# Mutating a nanobody against a bacterial heavy-metal-associated domain protein

The target is a bacterial heavy-metal-associated domain-containing protein, and the sequence used here may be a single domain of it. The site is a mostly helical surface with adjoining loops, where a hydrophobic patch lies among charged and polar side chains.

Target sequence: MKENNISRYAEKKENALMETVVLKVSGMETEKDPKKVRRAAKQFEGVSKVTVNQETGEVEVGFEPPATLNVIKLAIEEEGFTVSE

The binder is a nanobody (VHH) of 118 residues, with this starting sequence: QVQLVESGGGLVQAGGSLRLSCVVSGSDISRYFLGWYRQAPGKQRELVAAIFRRGSLYYVDSVKGRFTISKDNAKKTVYLQMNSLKPEDTADYFCNLDSLRSSRDVVWGQGTQVTVSS

Here is the predicted structure of the unmutated complex.
Amino acid sequence: MKENNISRYAEKKENALMETVVLKVSGMETEKDPKKVRRAAKQFEGVSKVTVNQETGEVEVGFEPPATLNVIKLAIEEEGFTVSE
Amino acid sequence: QVQLVESGGGLVQAGGSLRLSCVVSGSDISRYFLGWYRQAPGKQRELVAAIFRRGSLYYVDSVKGRFTISKDNAKKTVYLQMNSLKPEDTADYFCNLDSLRSSRDVVWGQGTQVTVSS
């Protein structure tokens, strides 16, 4: 009986509105800067996951409405960091 | 404990104006993200206008030129001036403050209903 496994895969696919994007963020020079970036990105309803790699500058953000990528980028930039795609 | 109380909603004819207020207690507001969200029946909540913690402003395209967000730090109050209202602006309006409180389970308040009749 495979319904449970199929249901679990279907549940992962049911987050079709959920997006995951990797942003390139520069300017994270101090050991506290990854926390600032994470906090800025997570302040919006709809942001579920933020993973920061300070060594590469890669910031992975999982989000869904009402959060949008544009608003997340603006928040990170307002904290003094540079965001590229 | 931070509390947010929205007011100023009501019934208004298209083309009219309303001013929403959000009074914050339990925190200052001077260096925090402050946002107004709205949710119409059967639709997802959307961010309408915001003041970022350093003062930058955001407006969703559908309200640019018609809505103005502002704040009074001394009164711990956030405002949304809504001019040239349209029926599609009909929604419950909610204010929100910085992630310091939203890093936990945040319960949205009752909001304030805005109904725009044609």

Every structure and every effect on binding described here is computed, not measured. Residues are numbered sequentially along each chain, not by an antibody scheme.

The target's hydrophobic patch comprises F44, V71, L74 and A75, with R39, Q43, E45, E78 and E79 nearby. In the starting nanobody, F52 of CDR2 sits on this patch, joined by F33 of CDR1, Y58 of CDR2 and framework L47. Binder residues 54 to 56 hydrogen-bond to target E78, and binder R53 and R54 form salt bridges with target E79. In CDR3, D98 pairs with target R39. Each mutant is made from, and compared with, the best design so far, which we call the reference.

1. F52E in CDR2, together with S99G in CDR3, is predicted to impair binding severely. In the reference, F52 lies against target F44, L74, A75 and E78, while S99 only grazes target Q43. The mutant cannot be placed reliably, so there are no new contacts to inspect. A carboxylate facing hydrophobic side chains and another glutamate is the likelier problem, although the two mutations are not separated.

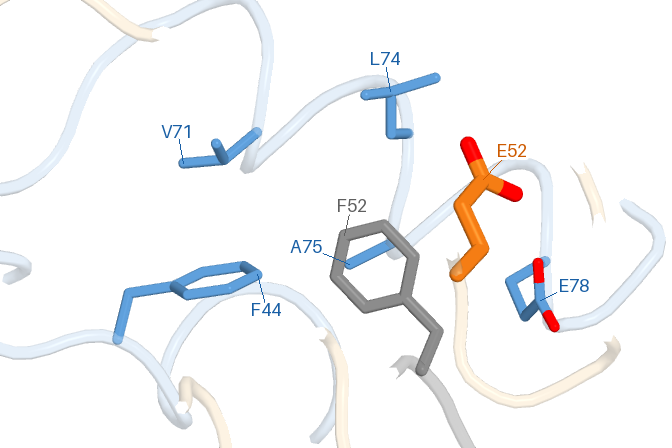
Binder F52E beside target F44, V71, L74, A75 and E78, with the old side chain in gray, the new one in orange and target residues in blue. These views use one predicted model apiece and draw its polar contacts as dashes; a bond that most other predictions lack is treated as absent in the text.

2. With F33L in CDR1 and R54T in CDR2, the mutant ranks far lower, and no dependable complex emerges. Leucine replaces a ring that rests on target F44. Threonine replaces an arginine that lies along target E78 and pairs with E79, so the loss of both reach and charge at this acidic edge may contribute.

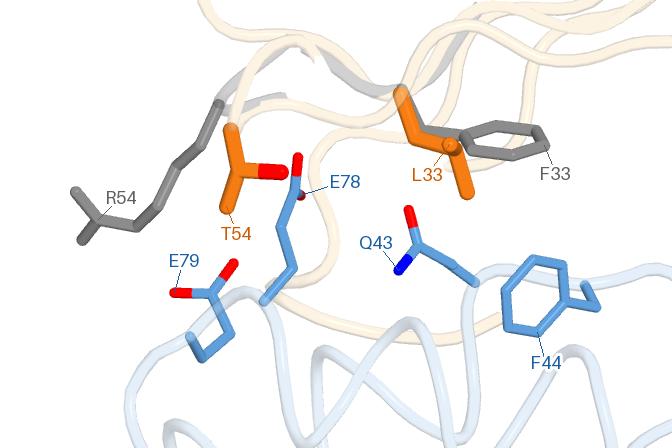
Binder F33L and R54T, with target Q43, F44, E78 and E79.

3. Pairing R54T with S56K, both in CDR2, also ranks far below the reference. The original serine hydrogen-bonds to target E78 through both backbone and side chain. With the mutant's position uncertain, we can say only that a positive charge two residues along does not rescue a design lacking R54.

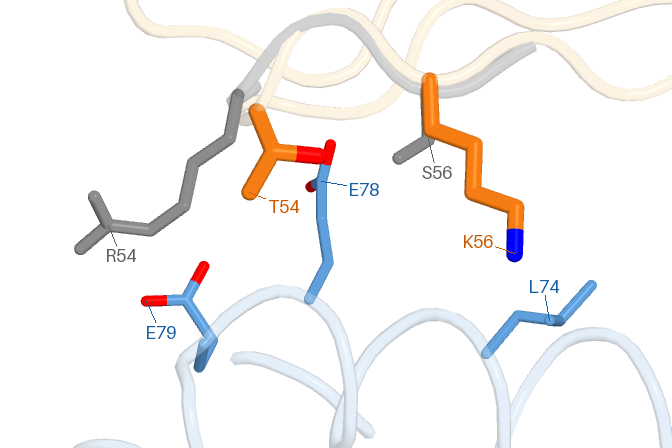
Binder R54T and S56K near target L74, E78 and E79.

4. The neighbouring CDR2 mutations G55I and S56G are predicted to impair binding greatly, and leave no credible binding mode. Both original residues make backbone hydrogen bonds to target E78. Glycine allows turn geometries that a branched isoleucine resists, so the loop may lose the shape that cradles this glutamate.

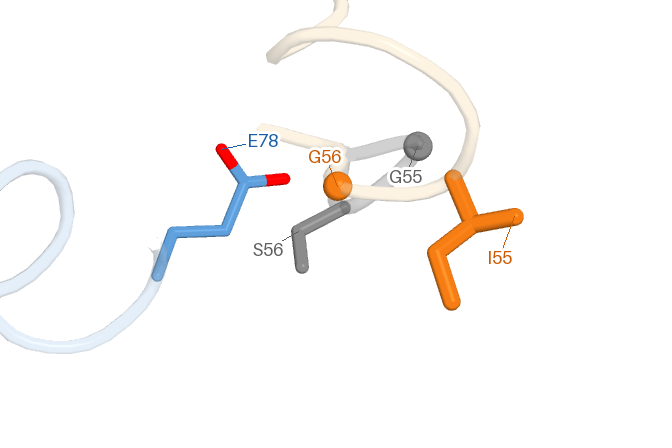
Binder G55I and S56G next to target E78.

5. F33Y in CDR1 combined with G55F in CDR2 ranks much lower. One adds a hydroxyl to the ring touching target F44, and the other puts a bulky group into the turn at target E78. Either could be disruptive, and the modelled complex is too uncertain to tell which.

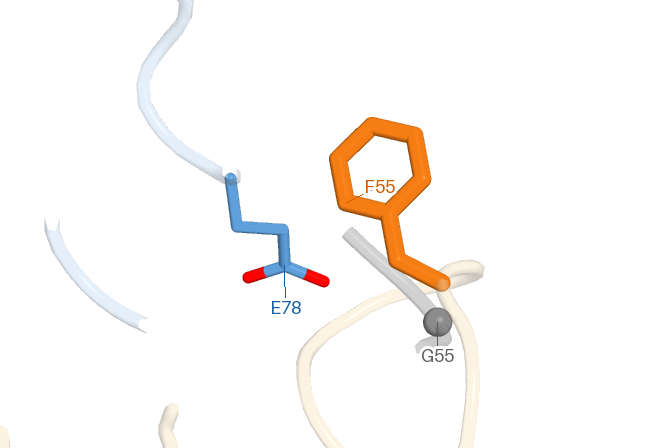
Binder G55F and target E78.

6. Y32M in CDR1, F52L in CDR2 and D98N in CDR3 are together predicted to improve binding greatly, and this mutant becomes the reference. The nanobody shifts on the target. L52 keeps all the partners of the phenylalanine and also reaches target Q43. N98 gives up the salt bridge to target R39 and hydrogen-bonds to the backbone of target K42 and Q43. Binder Y37 gains packing and a hydrogen bond at target E45, and the backbone of binder R53 bonds to target Q43. Position 32 makes no lasting contact before or after. A smaller hydrophobe and a neutral amide plausibly let the surfaces settle together better, but no single mutation can take the credit.

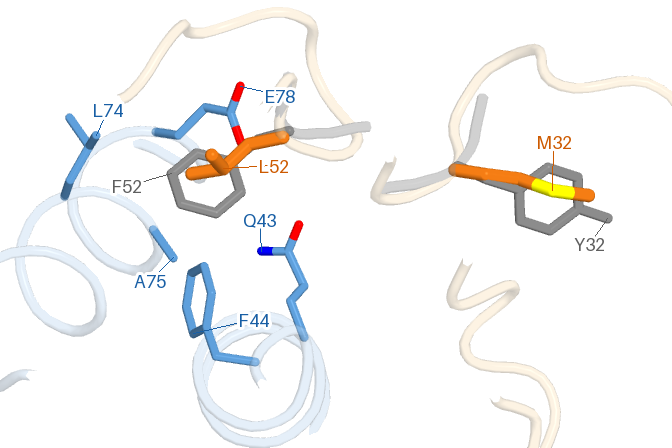
Binder F52L and Y32M, with target Q43, F44, L74, A75 and E78.

7. Adding F33N in CDR1 and R104P in CDR3 gives a mutant that ranks higher, so both are carried forward in the new reference. Where F33 leans on target Q43 and F44, N33 lies against Q43 and hydrogen-bonds to it, a natural pairing of two amides. In the framework, R45 gains a salt bridge to target E45 as Y37 lets go of it, and binder Q44 leaves target P65. Residue 104 has no steady contact in either form, though proline could help indirectly by stiffening CDR3.

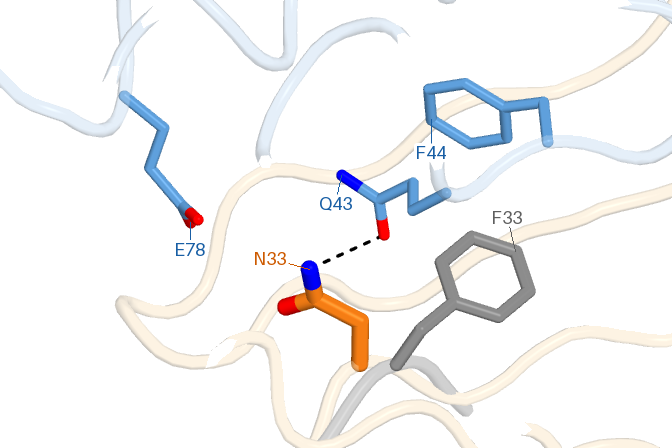
Binder F33N near target Q43, F44 and E78.

8. N33A in CDR1 with Y58F in CDR2 is predicted to impair binding. A33 touches target Q43 and F44 but cannot make the side-chain hydrogen bond to Q43. F58 stays on target V71 and reaches N70, but lacks the hydroxyl that bonds to target T68. The salt bridge from binder R45 also goes. The added packing apparently does not repay these polar losses.

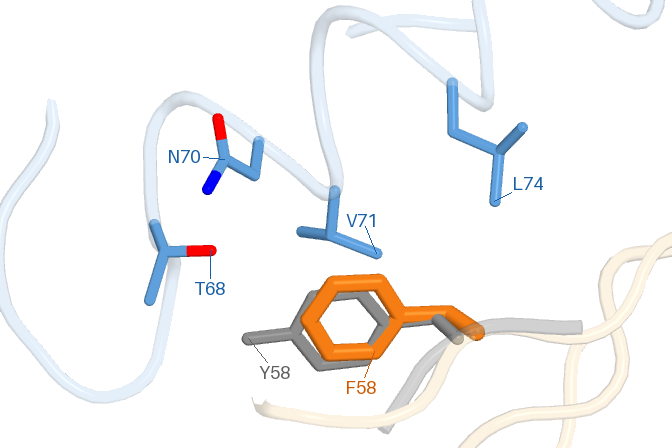
Binder Y58F among target T68, N70, V71 and L74.

9. L52D in CDR2 and S102G in CDR3 send the mutant far down the ranking, with no trustworthy placement on the target. S102 only brushes target R39, whereas L52 covers target L74, A75 and E78. As with glutamate in mutant 1, the cost of burying an acid there is the probable cause.

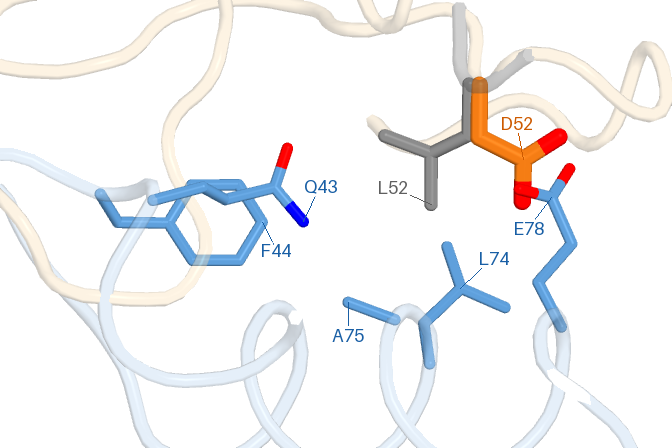
Binder L52D, with target Q43, F44, L74, A75 and E78.

10. The mutant carrying G55Q and Y58F in CDR2 and S102R in CDR3 ranks lower. Q55 preserves the backbone bond to target E78, so that contact does not strictly require glycine, and R102 finds no steady partner. F58 again keeps target V71 and loses T68. This recurrence suggests that the tyrosine hydroxyl is useful, though Y58F comes with other mutations both times.

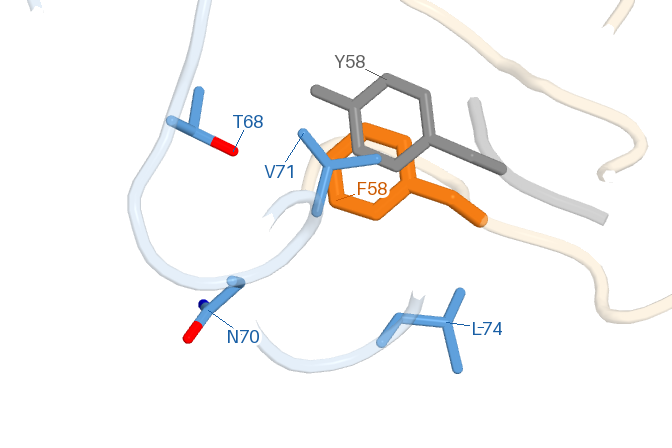
Binder Y58F beside target T68, N70, V71 and L74.

11. R53Y in CDR2 and the CDR3 reversion N98D are predicted to impair binding sharply. Y53 replaces the salt bridge to target E79 with a hydrogen bond, and residue 98 moves from target Q43 to F44. The nanobody shifts, losing the packing of N33 on target Q43 and the hold of R45 on target E45. Poorer charge pairing and an acid beside a phenyl ring are both plausible costs.

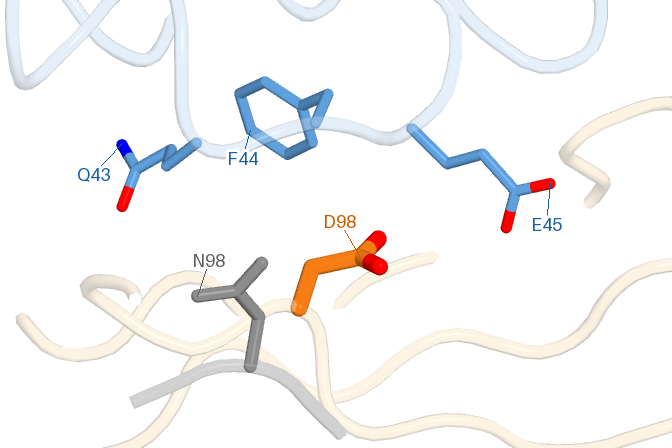
Binder N98D near target Q43, F44 and E45.

12. S56L in CDR2 plus N98F in CDR3 ranks below the reference. L56 retains the packing on target L74 and E78 and the backbone bond, but loses the hydroxyl's bond to E78. F98 touches target F44 as well as Q43, while binder N33 and R45 lose packing contacts. The larger side chains may keep these other residues from seating fully.

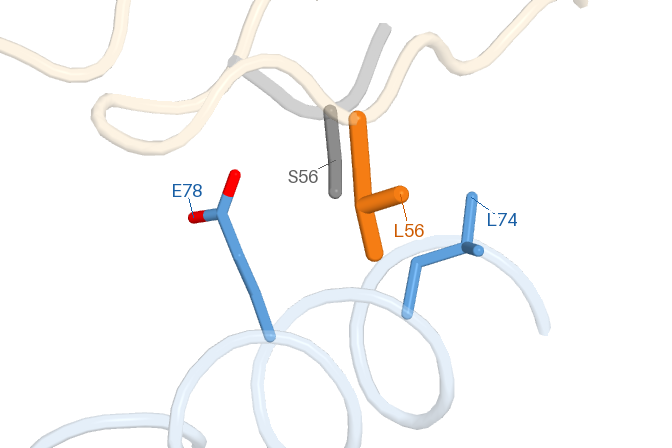
Binder S56L with target L74 and E78.

13. For L52R and R54K, both in CDR2, the prediction is greatly impaired binding, without a well-defined complex. Positive charge might seem suited to target E78, but position 52 also faces target L74 and A75, where a charged group is probably costly to bury. Lysine keeps the charge at 54 but may not reproduce arginine's hydrogen bond to the target backbone.

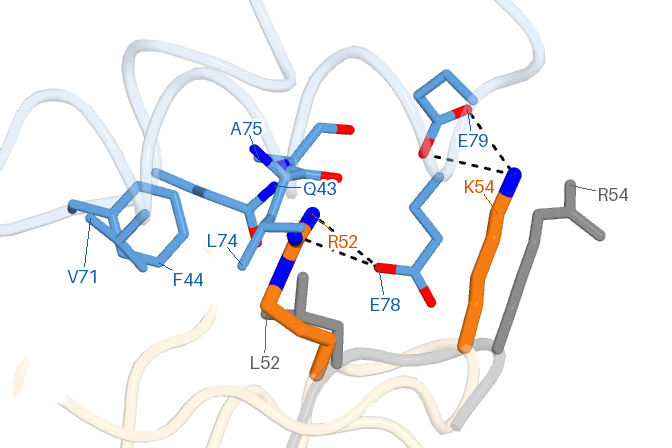
Binder L52R and R54K, with target F44, L74, A75, E78 and E79.

14. L52I and S56A in CDR2, with L100E in CDR3, rank far lower. I52 keeps leucine's partners and adds target F44. A56 loses the side-chain bond to target E78, and E100 holds its backbone bond to target R39 but no longer rests on Q43. Binder N33 switches its hydrogen bond to the backbone of target Q43, and binder R45 releases target E45. These small losses may add up, but none clearly explains so large a drop.

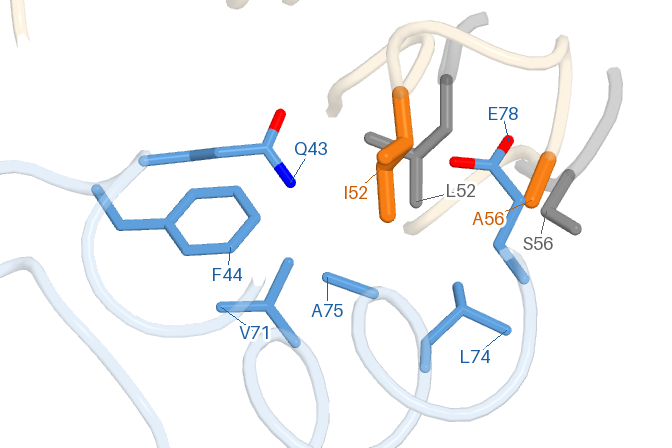
Binder L52I and S56A near target F44, L74, A75 and E78.

15. N33K in CDR1, along with G55F and L57M in CDR2, is predicted to impair binding heavily. K33 still touches target Q43 but makes no hydrogen bond to it, and the salt bridge from binder R45 disappears. F55 keeps the backbone bond to target E78, and residue 57 only skims target L74 in either form. The lost polar contacts may matter, as may strain in the turn that contacts would not reveal.

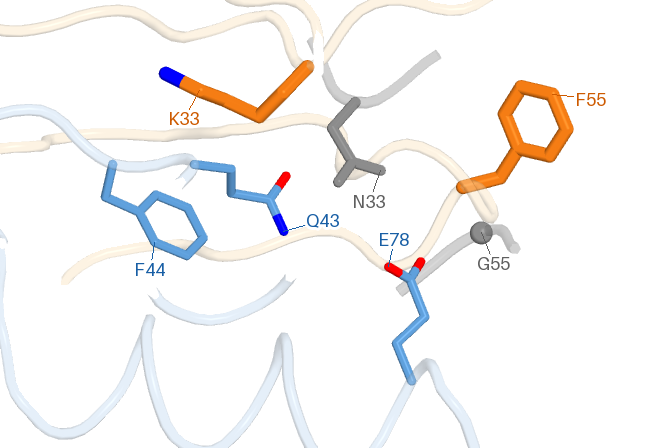
Binder N33K and G55F, with target Q43, F44 and E78.

16. Two histidines in CDR2, L52H and R54H, place the mutant far below the reference, and its orientation on the target is unresolved. Histidine is more polar than the leucine on the hydrophobic patch. It is also shorter than the arginine along target E78 and mostly uncharged, so it may suit neither place.

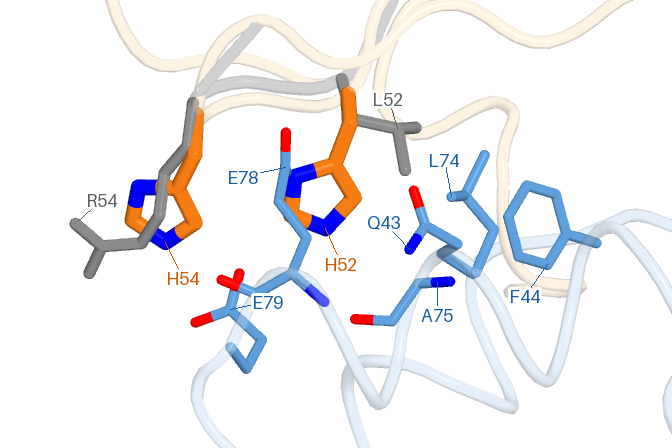
Binder L52H and R54H beside target F44, L74, A75, E78 and E79.

17. L52Q and S56N in CDR2, combined with L100R in CDR3, are predicted to impair binding severely. No reliable complex is available to interpret. The mutations put a polar group on the hydrophobic patch, alter a partner of target E78 and bring a positive charge near target R39, and any of these could contribute.

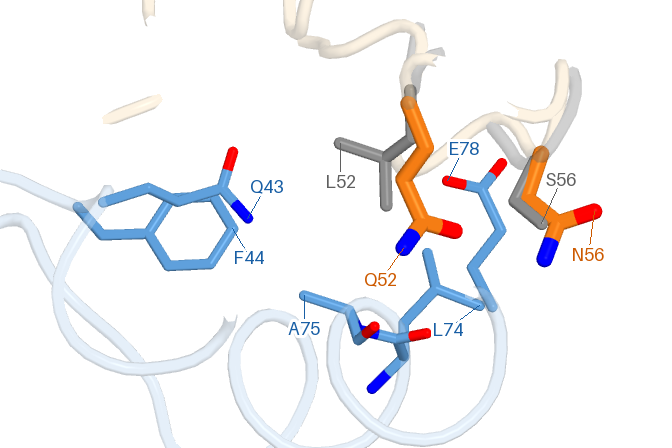
Binder L52Q and S56N, with target Q43, F44, L74, A75 and E78.

18. With R54Y in CDR2 and N98L in CDR3, the design ranks much lower. Y54 keeps its own backbone bond and its packing against target E78, but loses arginine's bond to that residue's backbone. L98 contacts target F44 instead of Q43. As in mutant 11, the nanobody shifts and loses the N33 packing and R45 salt bridge, which hints that N98 helps set its position.

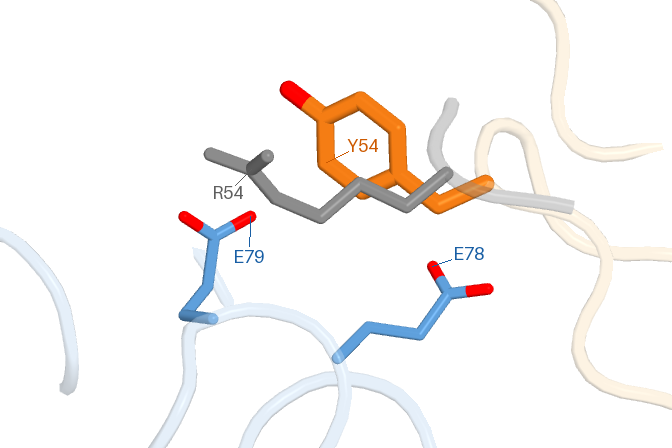
Binder R54Y next to target E78 and E79.

19. S56R in CDR2, with L100W and R101K in CDR3, leaves predicted binding essentially unchanged, and the reference stays. W100 spreads over target R39, A40, Q43 and E79, where leucine packs only on Q43, and both CDR3 positions keep their backbone bonds to R39. R56 loses serine's side-chain bond to target E78, and at target E45 packing by binder Y37 replaces the R45 salt bridge. Gains and losses may cancel, and neither lost bond appears indispensable.

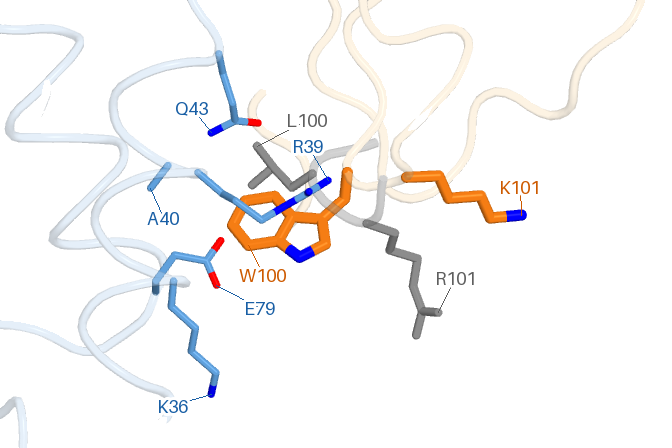
Binder L100W and R101K, with target K36, R39, A40, Q43 and E79.

The best design overall is mutant 7, which carries Y32M, F33N, F52L, D98N and R104P and ranks far higher than the starting nanobody. Its interface is predicted with confidence.

Final sequence: QVQLVESGGGLVQAGGSLRLSCVVSGSDISRMNLGWYRQAPGKQRELVAAILRRGSLYYVDSVKGRFTISKDNAKKTVYLQMNSLKPEDTADYFCNLNSLRSSPDVVWGQGTQVTVSS

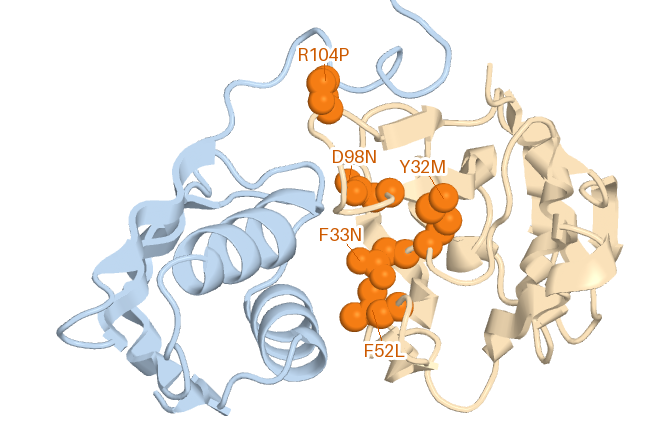
The whole final complex, with the target in pale blue, the binder in pale orange and the side chains that differ from the start as orange spheres.

The predictions favor a compact hydrophobic centre surrounded by polar contacts, although each preference is inferred from mutations made in groups. At binder position 52 they favor leucine against target L74, A75 and E78. Every mutant with a charged or polar residue there lacks a reliable complex, and even the one with isoleucine ranks far lower. The rest of CDR2 does best with R53 pairing with target E79, with R54, G55 and S56 wrapped around target E78, and with Y58 offering its ring to target V71 and its hydroxyl to T68.

Around target Q43, the predictions favor small neutral amides at binder positions 33 and 98, and a hydrophobic residue, leucine or possibly tryptophan, at 100. The backbone of binder residues 100 and 101 holds target R39, while framework Y37, R45, L47 and W108 cover target E45, P66 and V71. The predictions argue against polarity at 52, replacing either CDR2 arginine, adding bulk at 55, removing the hydroxyl at 58, and placing charges at 33, 98 or 100.